Side-chain replacements in an antibody against galactosyldiacylglycerol synthase

A methionine on a helix lies at the centre of this binding site, with leucines beside it and acidic residues around it. The target is galactosyldiacylglycerol synthase from a Gemmatimonadota bacterium, possibly a single domain of it, and the binder is an antibody Fv. All structures and outcomes here come from computer prediction rather than measurement, so real binding may differ.

Target sequence: MIELSDKNTNQPLGTIDDGELRFLVNELEEESETDRDYYVNADTIDMLEADGAPVSLITLFRRILGSQAEEGLEIKWRRV

Starting antibody: VH: EVQLVESGGGLVQPGGSLRLSCAASGFTISDRYMVWVRQAPGKGLEWVAFILKNIETTYYADTMKGRFTISRDNSKNTLYLQMNSLRAEDTAVYYCTRFSLGRFDFGVWGQGTLVTVSS VL: DIQMTQSPSSLSASVGDRVTITCSASSSVSDVYWYQQKPGKSPKPWIYRTSNLDSGVPSRFSGSGSGTDFTLTISSLQPEDFATYYCQHQSSPRWTFGQGTKVEIK

The predicted pose of the binder on its target:
Amino acid sequence: MIELSDKNTNQPLGTIDDGELRFLVNELEEESETDRDYYVNADTIDMLEADGAPVSLITLFRRILGSQAEEGLEIKWRRV
Amino acid sequence: EVQLVESGGGLVQPGGSLRLSCAASGFTISDRYMVWVRQAPGKGLEWVAFILKNIETTYYADTMKGRFTISRDNSKNTLYLQMNSLRAEDTAVYYCTRFSLGRFDFGVWGQGTLVTVSS
Amino acid sequence: DIQMTQSPSSLSASVGDRVTITCSASSSVSDVYWYQQKPGKSPKPWIYRTSNLDSGVPSRFSGSGSGTDFTLTISSLQPEDFATYYCQHQSSPRWTFGQGTKVEIK
């Protein structure tokens, strides 16, 4: 079980499974760091969807942005 | 070391064709968003073509649609741009670049390859 | 599609001058990205998400703005700042660059 949270407020944003995390990490890409912030906005979500993201992940992110802010947010993850 | 190296540019007559290559090293191109961007001499940057990494859907700027084709060969770790029906206004340096979805920027660029379309 | 218009197209300034470059979007955008390009070189990421300096960018650079109007400012121009600066916005999967602002040192 992976918990997503807002990096700046530490508010929980929801949970995802390992397959969803692997997809997300591969899409948002890491060059030199294993723990880094992921910036996600509406365009990020649209591109993830076009590139075959699981529907559950897209639904979660659209809910998060609709309730948090239109501009986007930085997210972090941890295993729980 | 992450590198992108473009090749295949040169002089071509209007109506001609060229295929540009971009050899990637230090990463696997199918794991990244790859984009072609061009710059006419003394002018600004213009995106040309984009390929999604998992689904492989391709996108083109309106002025290139129907004339240019982006593709990749994962076994050679190489991105391609096939350019057909070339026009004088296609004269530019063509850059292969890597788009980071998480940063929303183009962090890795090749050195570019010059295409000159002239009779 | 969102158009990005930079102003001025070019400028000449002296070492030590404060330089401001503007980038105007045809409709409201959340953020812009700035790139520096030196002659004969490929562009470099410079400022991300409007105001954050990329790694290695000198603190004399700053970015600001919101809505349709964004700026890149150099507080005290240095000889190595001679370059062309581009602003950029994307609406996935399309990328729009400003036409560039060339900065020349007198």

Residues are numbered sequentially along each chain, not by an antibody scheme. Antibody residues are labelled heavy-chain or light-chain, and those with neither label belong to the target, including that methionine, Met47. Each variant is made from and compared with the current lead, which at first is the starting antibody.

1. The first variant is heavy-chain K53P + S100T + L101Y. Heavy-chain Lys53 in CDR-H2 hydrogen-bonds to the backbone of target Asn26 and rests against Glu27. In CDR-H3, heavy-chain Ser100 grazes Glu29 and Arg36, while heavy-chain Leu101 sits among Leu28, Thr44, Met47 and Leu48. The variant is predicted to bind far worse. Its placement on the target is too uncertain to read new contacts. Tyrosine may be too bulky for the leucine's niche, or proline may distort CDR-H2, but the effects cannot be separated.

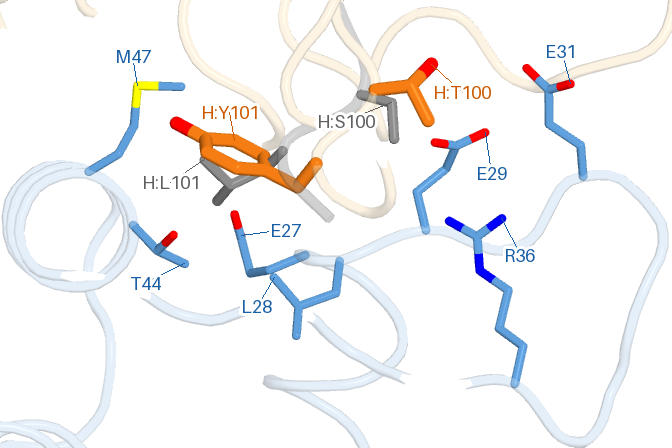
Heavy-chain L101Y + S100T, laid onto the starting pose near target Leu28, Glu29, Thr44 and Met47, with old side chains gray, new ones orange and target residues blue. These views use one predicted model apiece and draw its polar contacts as dashes; only those that persist from model to model count as bonds in the text.

2. Next comes heavy-chain Y33S + light-chain S91N. Heavy-chain Tyr33 in CDR-H1 hydrogen-bonds to target Glu27 and Asp51 and lies against Met47, while light-chain Ser91 in CDR-L3 only brushes Asp43. Predicted binding is worse. The new serine has no lasting contact with the target, and the asparagine remains at the fringe of Asp43. Loss of the tyrosine, which offers both a ring for the methionine and a hydroxyl for the acids, is the likelier cause.

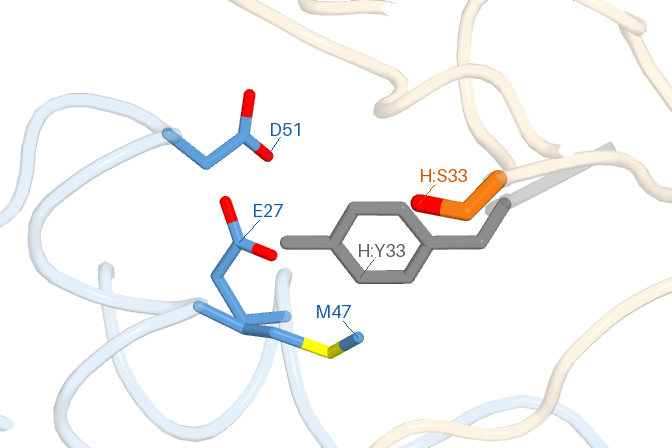
Heavy-chain Y33S beside target Glu27, Met47 and Asp51.

3. Heavy-chain K53T + L101R replaces the lysine that meets target Asn26 and Glu27 and the leucine lodged among Leu28, Thr44, Met47 and Leu48. This pair is predicted to bind far worse, and no reliable arrangement of the complex emerges. Although the target is acidic, this particular patch is largely nonpolar, so burying an arginine there would probably be costly. The threonine may also contribute.

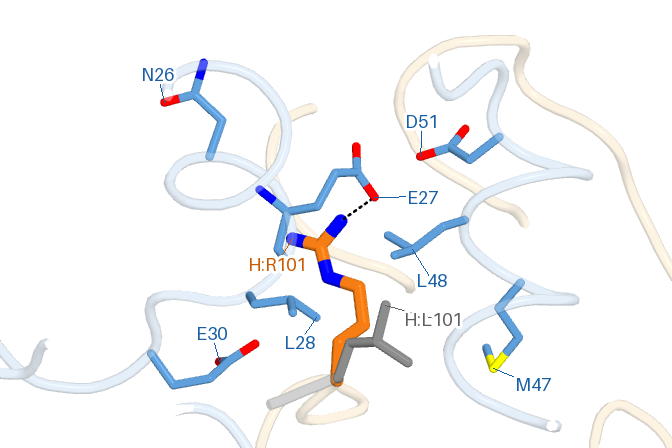
Heavy-chain L101R with target Glu27, Leu28, Met47 and Leu48.

4. Heavy-chain Y33F + L101E removes the hydroxyl that bonds to target Glu27 and Asp51, and puts an acid where leucine meets Leu28, Thr44, Met47 and Leu48. The result is worse predicted binding. The phenylalanine touches Glu27 and Met47 without hydrogen bonds, the glutamate does not reach Leu48, and heavy-chain Phe99 loses contact with Met47. Both the missing hydroxyl and a charge in nonpolar surroundings are plausible costs.

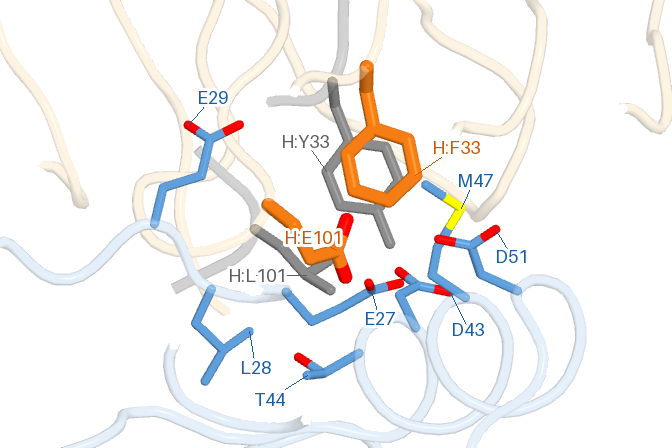
Heavy-chain Y33F + L101E among target Glu27, Leu28, Thr44, Met47 and Asp51.

5. This variant carries heavy-chain N54I + light-chain S30A. Heavy-chain Asn54 in CDR-H2 hydrogen-bonds to target Glu27 and Asp51, and light-chain Ser30 in CDR-L1 skims Glu71. It is predicted to bind better and becomes the current lead. The isoleucine gives up the side-chain hydrogen bonds, keeps a backbone bond to Asp51 and reaches Phe23. The alanine only grazes Glu70 and Glu71, and heavy-chain Arg98 loses its salt bridge to Glu31. Hydrophobic contact with Phe23 may outweigh these polar losses, though neither replacement is tested alone.

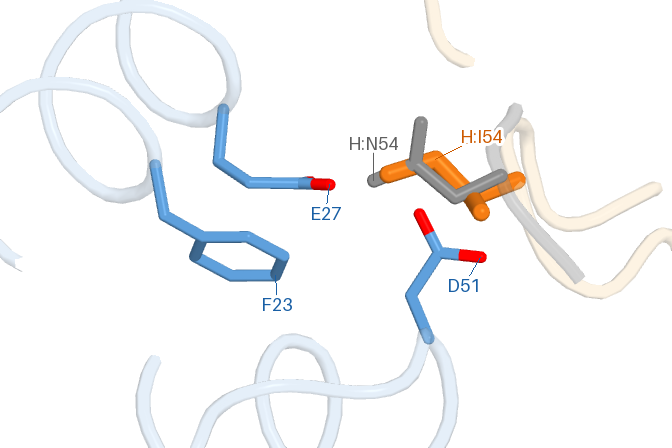
Heavy-chain N54I with target Phe23, Glu27 and Asp51.

6. Heavy-chain K53Q + I55L alters the neighbours of that new isoleucine. The lysine meets target Asn26 and Glu27, while heavy-chain Ile55 lies against Asp51 and Gly52 and bonds to Asp51 through its backbone. Predicted binding is about the same, so the current lead stays. Glutamine keeps the bond to the Asn26 backbone but loses Glu27, and leucine reproduces the isoleucine's contacts. Preserving the hydrogen bonds may be why so little changes.

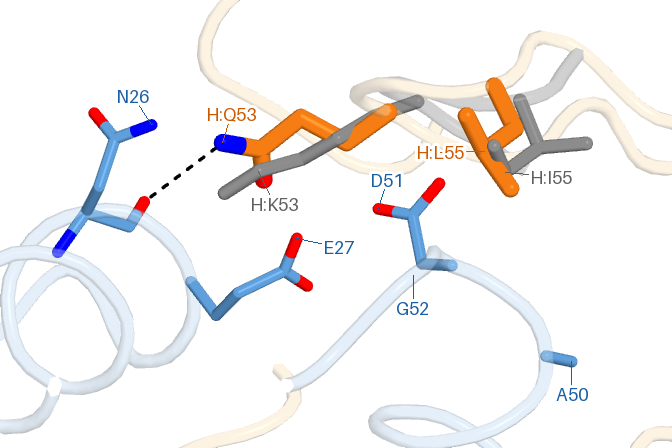
Heavy-chain K53Q + I55L near target Asn26, Glu27, Asp51 and Gly52.

7. Heavy-chain Y33R + F104G replaces the tyrosine that meets target Glu27, Met47 and Asp51, along with a CDR-H3 phenylalanine resting on Asn41 and Asp43. The variant is predicted to bind far worse. Arginine forms salt bridges with Glu27, Glu29 and Asp51, but heavy-chain Arg32 loses its own to Glu29, and the glycine makes no stable contact. The new charge pairs may not repay the cost of shedding water, and glycine may loosen CDR-H3.

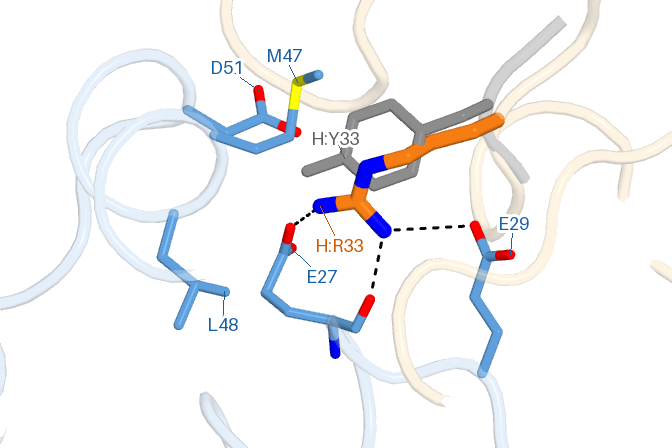
Heavy-chain Y33R with target Glu27, Glu29, Met47 and Asp51.

8. Heavy-chain I55L + F104L + G107E changes the isoleucine beside target Asp51 and Gly52, the phenylalanine on Asn41 and Asp43, and a CDR-H3 glycine with no regular partner on the target. This combination is predicted to bind better, and all three replacements enter the current lead. Heavy-chain Leu55 keeps the earlier contacts, heavy-chain Leu104 meets Tyr39 instead of the phenylalanine's partners, and the glutamate does not engage the target. A better fit near Tyr39 or an indirect effect on the loop is possible, but the contacts do not settle the cause.

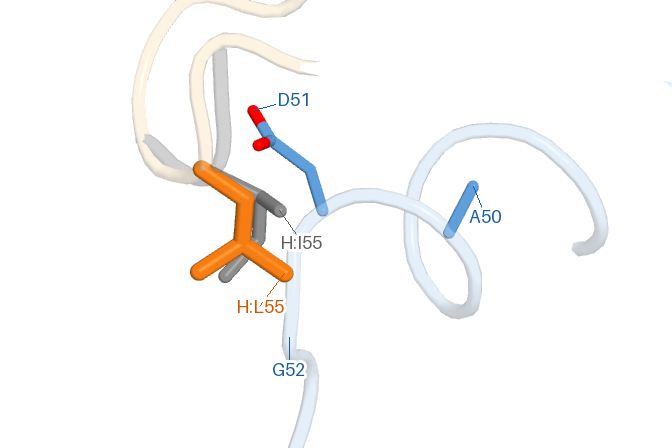
Heavy-chain I55L beside target Ala50, Asp51 and Gly52.

9. Heavy-chain K53R + I54Y returns to CDR-H2. The lysine bonds to the backbone of target Asn26 and touches Glu27, the isoleucine lies against Phe23 and Asp51, and both bond to Asp51 through their backbones. Binding is predicted to be worse. Arginine trades the Asn26 bond for a salt bridge to Glu27, while tyrosine keeps the isoleucine's contacts and adds a hydrogen bond to Asn26. These contacts do not explain the decline, though the larger side chains might crowd the loop.

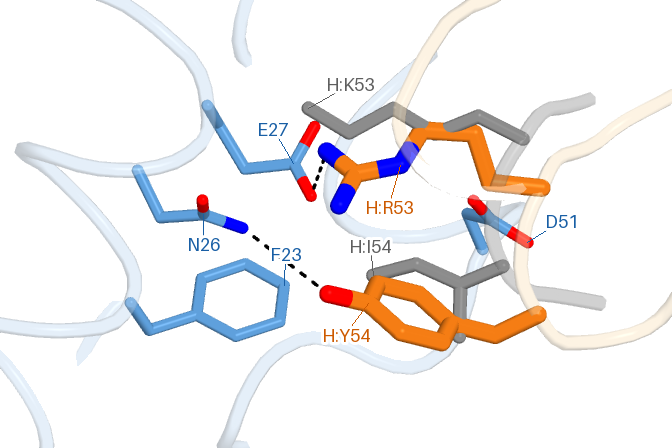
Heavy-chain K53R + I54Y with target Phe23, Asn26, Glu27 and Asp51.

10. In heavy-chain L52T + S100K, the outgoing CDR-H2 leucine rests on target Ala50 and Asp51, and the CDR-H3 serine has no persistent contact. The variant is predicted to bind better and takes over as the current lead. Threonine hydrogen-bonds to Asp51, and lysine forms a salt bridge with Glu30 in a target loop. Heavy-chain Thr57 and heavy-chain Tyr59 also gain contact with Ala50, although heavy-chain Tyr33 no longer presses against Met47. Either replacement could help, since each gives a target acid a complementary partner, and the smaller threonine may let its neighbours approach the helix.

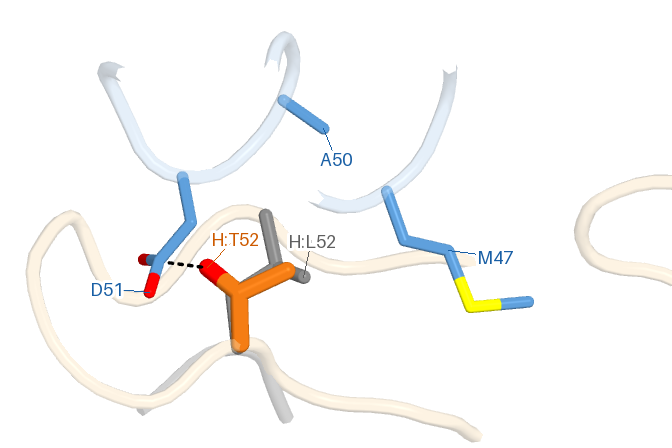
Heavy-chain L52T near target Met47, Ala50 and Asp51.

11. Light-chain A30N + R49S changes another part of the interface. The alanine now lies against target Glu70 and Glu71, while light-chain Arg49 in CDR-L2 rests on Tyr39 and forms a salt bridge with Glu74. Predicted binding is far worse. Asparagine only brushes Glu70, and serine scarcely reaches Tyr39, although light-chain Asp31 gains a hydrogen bond to that tyrosine. Losing the arginine's charge and reach is a likely cause, with a possible added cost from replacing the alanine.

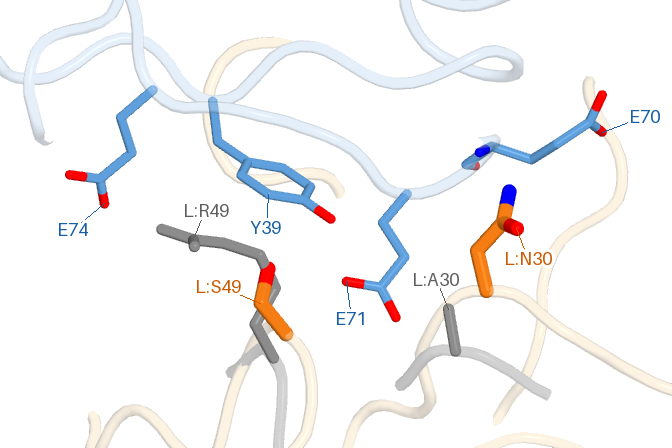
Light-chain A30N + R49S with target Tyr39, Glu70, Glu71 and Glu74.

12. The next variant is heavy-chain Y33Q + light-chain Q90Y + light-chain P93M. In the current lead, heavy-chain Tyr33 hydrogen-bonds to target Glu27, Asp51 and the Met47 backbone, while the CDR-L3 glutamine and proline graze Asp43 and Met47 respectively. The variant is predicted to bind worse. Light-chain Tyr90 settles against Asp43 and Met47, and light-chain Met93 against Asp46 and Met47. However, heavy-chain Gln33 bonds only to Glu27, and heavy-chain Leu104 loses Tyr39 and Asp43. The added light-chain packing apparently cannot make up for those losses.

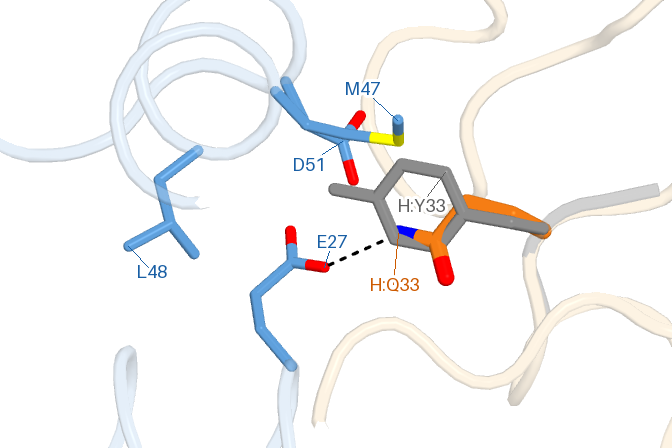
Heavy-chain Y33Q beside target Glu27, Met47, Leu48 and Asp51.

13. Heavy-chain Y59I + F99G replaces a CDR-H2 tyrosine lying on target Ala50 and a CDR-H3 phenylalanine lying on Met47. The pair is predicted to bind far worse. Neither new residue holds a contact with the target. In addition, heavy-chain Tyr33 loses its hydrogen bond to Asp51, and light-chain Trp95 parts from Met47. These wider losses suggest that the phenylalanine helps organize the aromatic residues around the methionine, though its effect is not isolated.

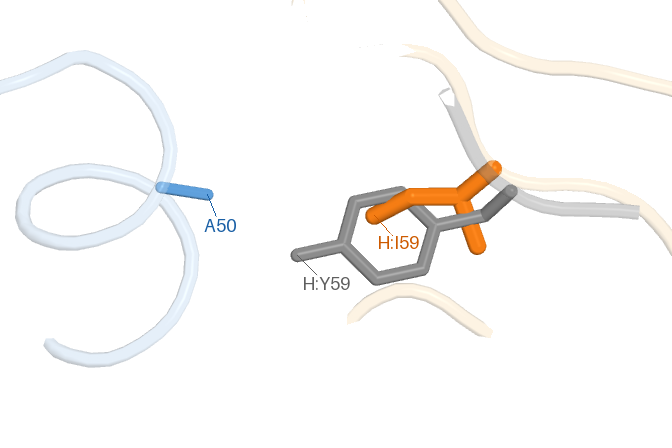
Heavy-chain Y59I with target Ala50.

14. Heavy-chain Y59V + light-chain W95Y changes the same tyrosine on target Ala50, together with the CDR-L3 tryptophan on Met47. Predicted binding is worse. Valine does not reach Ala50, while the new light-chain tyrosine still meets Met47. The lost Ala50 contact, the smaller ring or both may be responsible. The decline is milder than in variant 13, consistent with a role for heavy-chain Phe99, which is retained here.

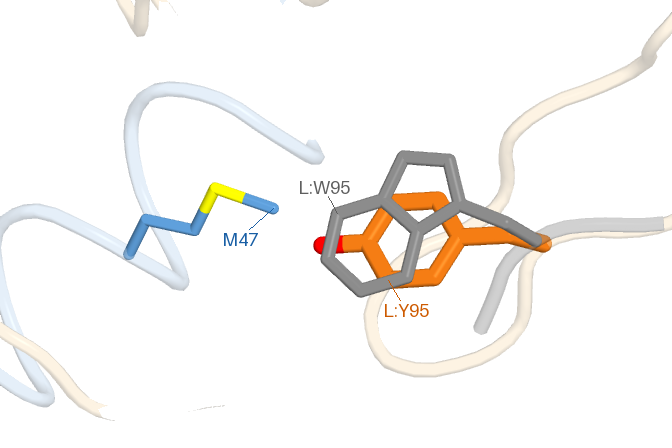
Light-chain W95Y beside target Met47.

15. Heavy-chain K53N + light-chain S92R replaces the lysine at target Asn26 and Glu27, and a CDR-L3 serine that touches Asp43 and bonds to it through the backbone. The variant is predicted to bind about as well as the current lead and is not carried forward. Asparagine hydrogen-bonds to Glu27 and, through its backbone, to Asp51. Arginine keeps the backbone bond to Asp43 and adds a salt bridge with Asp46. These gains may simply balance the contacts given up.

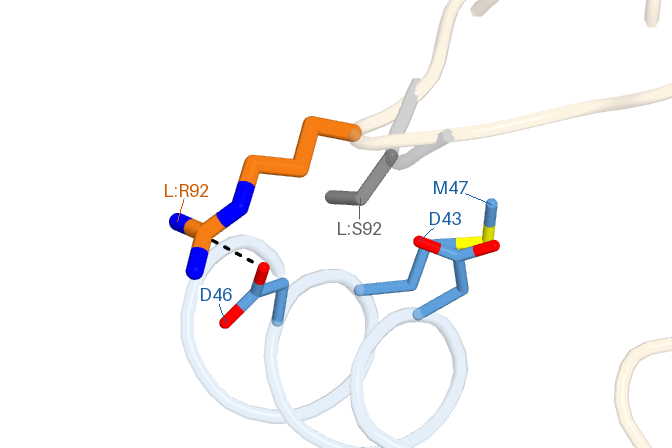
Light-chain S92R with target Asp43, Asp46 and Met47.

The best design overall is variant 10, which is predicted to bind far better than the starting antibody. It carries heavy-chain L52T + N54I + I55L + S100K + F104L + G107E and light-chain S30A.

Final antibody: VH: EVQLVESGGGLVQPGGSLRLSCAASGFTISDRYMVWVRQAPGKGLEWVAFITKILETTYYADTMKGRFTISRDNSKNTLYLQMNSLRAEDTAVYYCTRFKLGRLDFEVWGQGTLVTVSS VL: DIQMTQSPSSLSASVGDRVTITCSASSSVADVYWYQQKPGKSPKPWIYRTSNLDSGVPSRFSGSGSGTDFTLTISSLQPEDFATYYCQHQSSPRWTFGQGTKVEIK

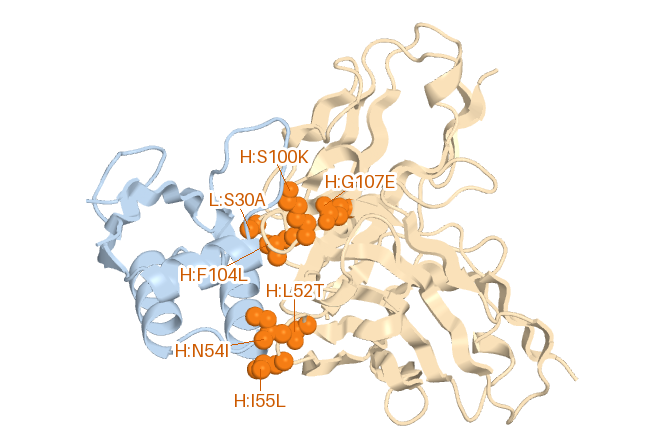
The whole final complex, with the target pale blue, the antibody pale orange and side chains that differ from the start as orange spheres.

The predictions favor a binder that covers target Met47 and its neighbours with nonpolar side chains. Heavy-chain Leu101 fills the patch formed by Leu28, Thr44, Met47 and Leu48, while heavy-chain Phe50, heavy-chain Phe99 and light-chain Trp95 set aromatic rings against the methionine. Beside this core, heavy-chain Tyr33 has the length and the hydroxyl to link Glu27 and Asp51.

In CDR-H2, the favored combination has small, polar heavy-chain Thr52 bonding to Asp51, hydrophobic heavy-chain Ile54 against Phe23, backbone hydrogen bonds to Asp51, and heavy-chain Tyr59 reaching Ala50. Heavy-chain Lys53 appears more replaceable, at least by glutamine or asparagine. Farther out, the predictions favor long positive side chains facing particular acids, with heavy-chain Lys100 at Glu30 and light-chain Arg49 at Glu74, as well as heavy-chain Leu104 against Tyr39.

Because the replacements come in groups, these preferences remain inferences. The predictions argue against a charge or a bulky ring in place of heavy-chain Leu101, against replacing heavy-chain Tyr33 or shortening light-chain Arg49, and against reducing the hydrophobic contact residues of CDR-H3 to glycine. Even on this acidic target, extra salt bridges do not ensure better predicted binding, and the favored designs keep the core around Met47 intact.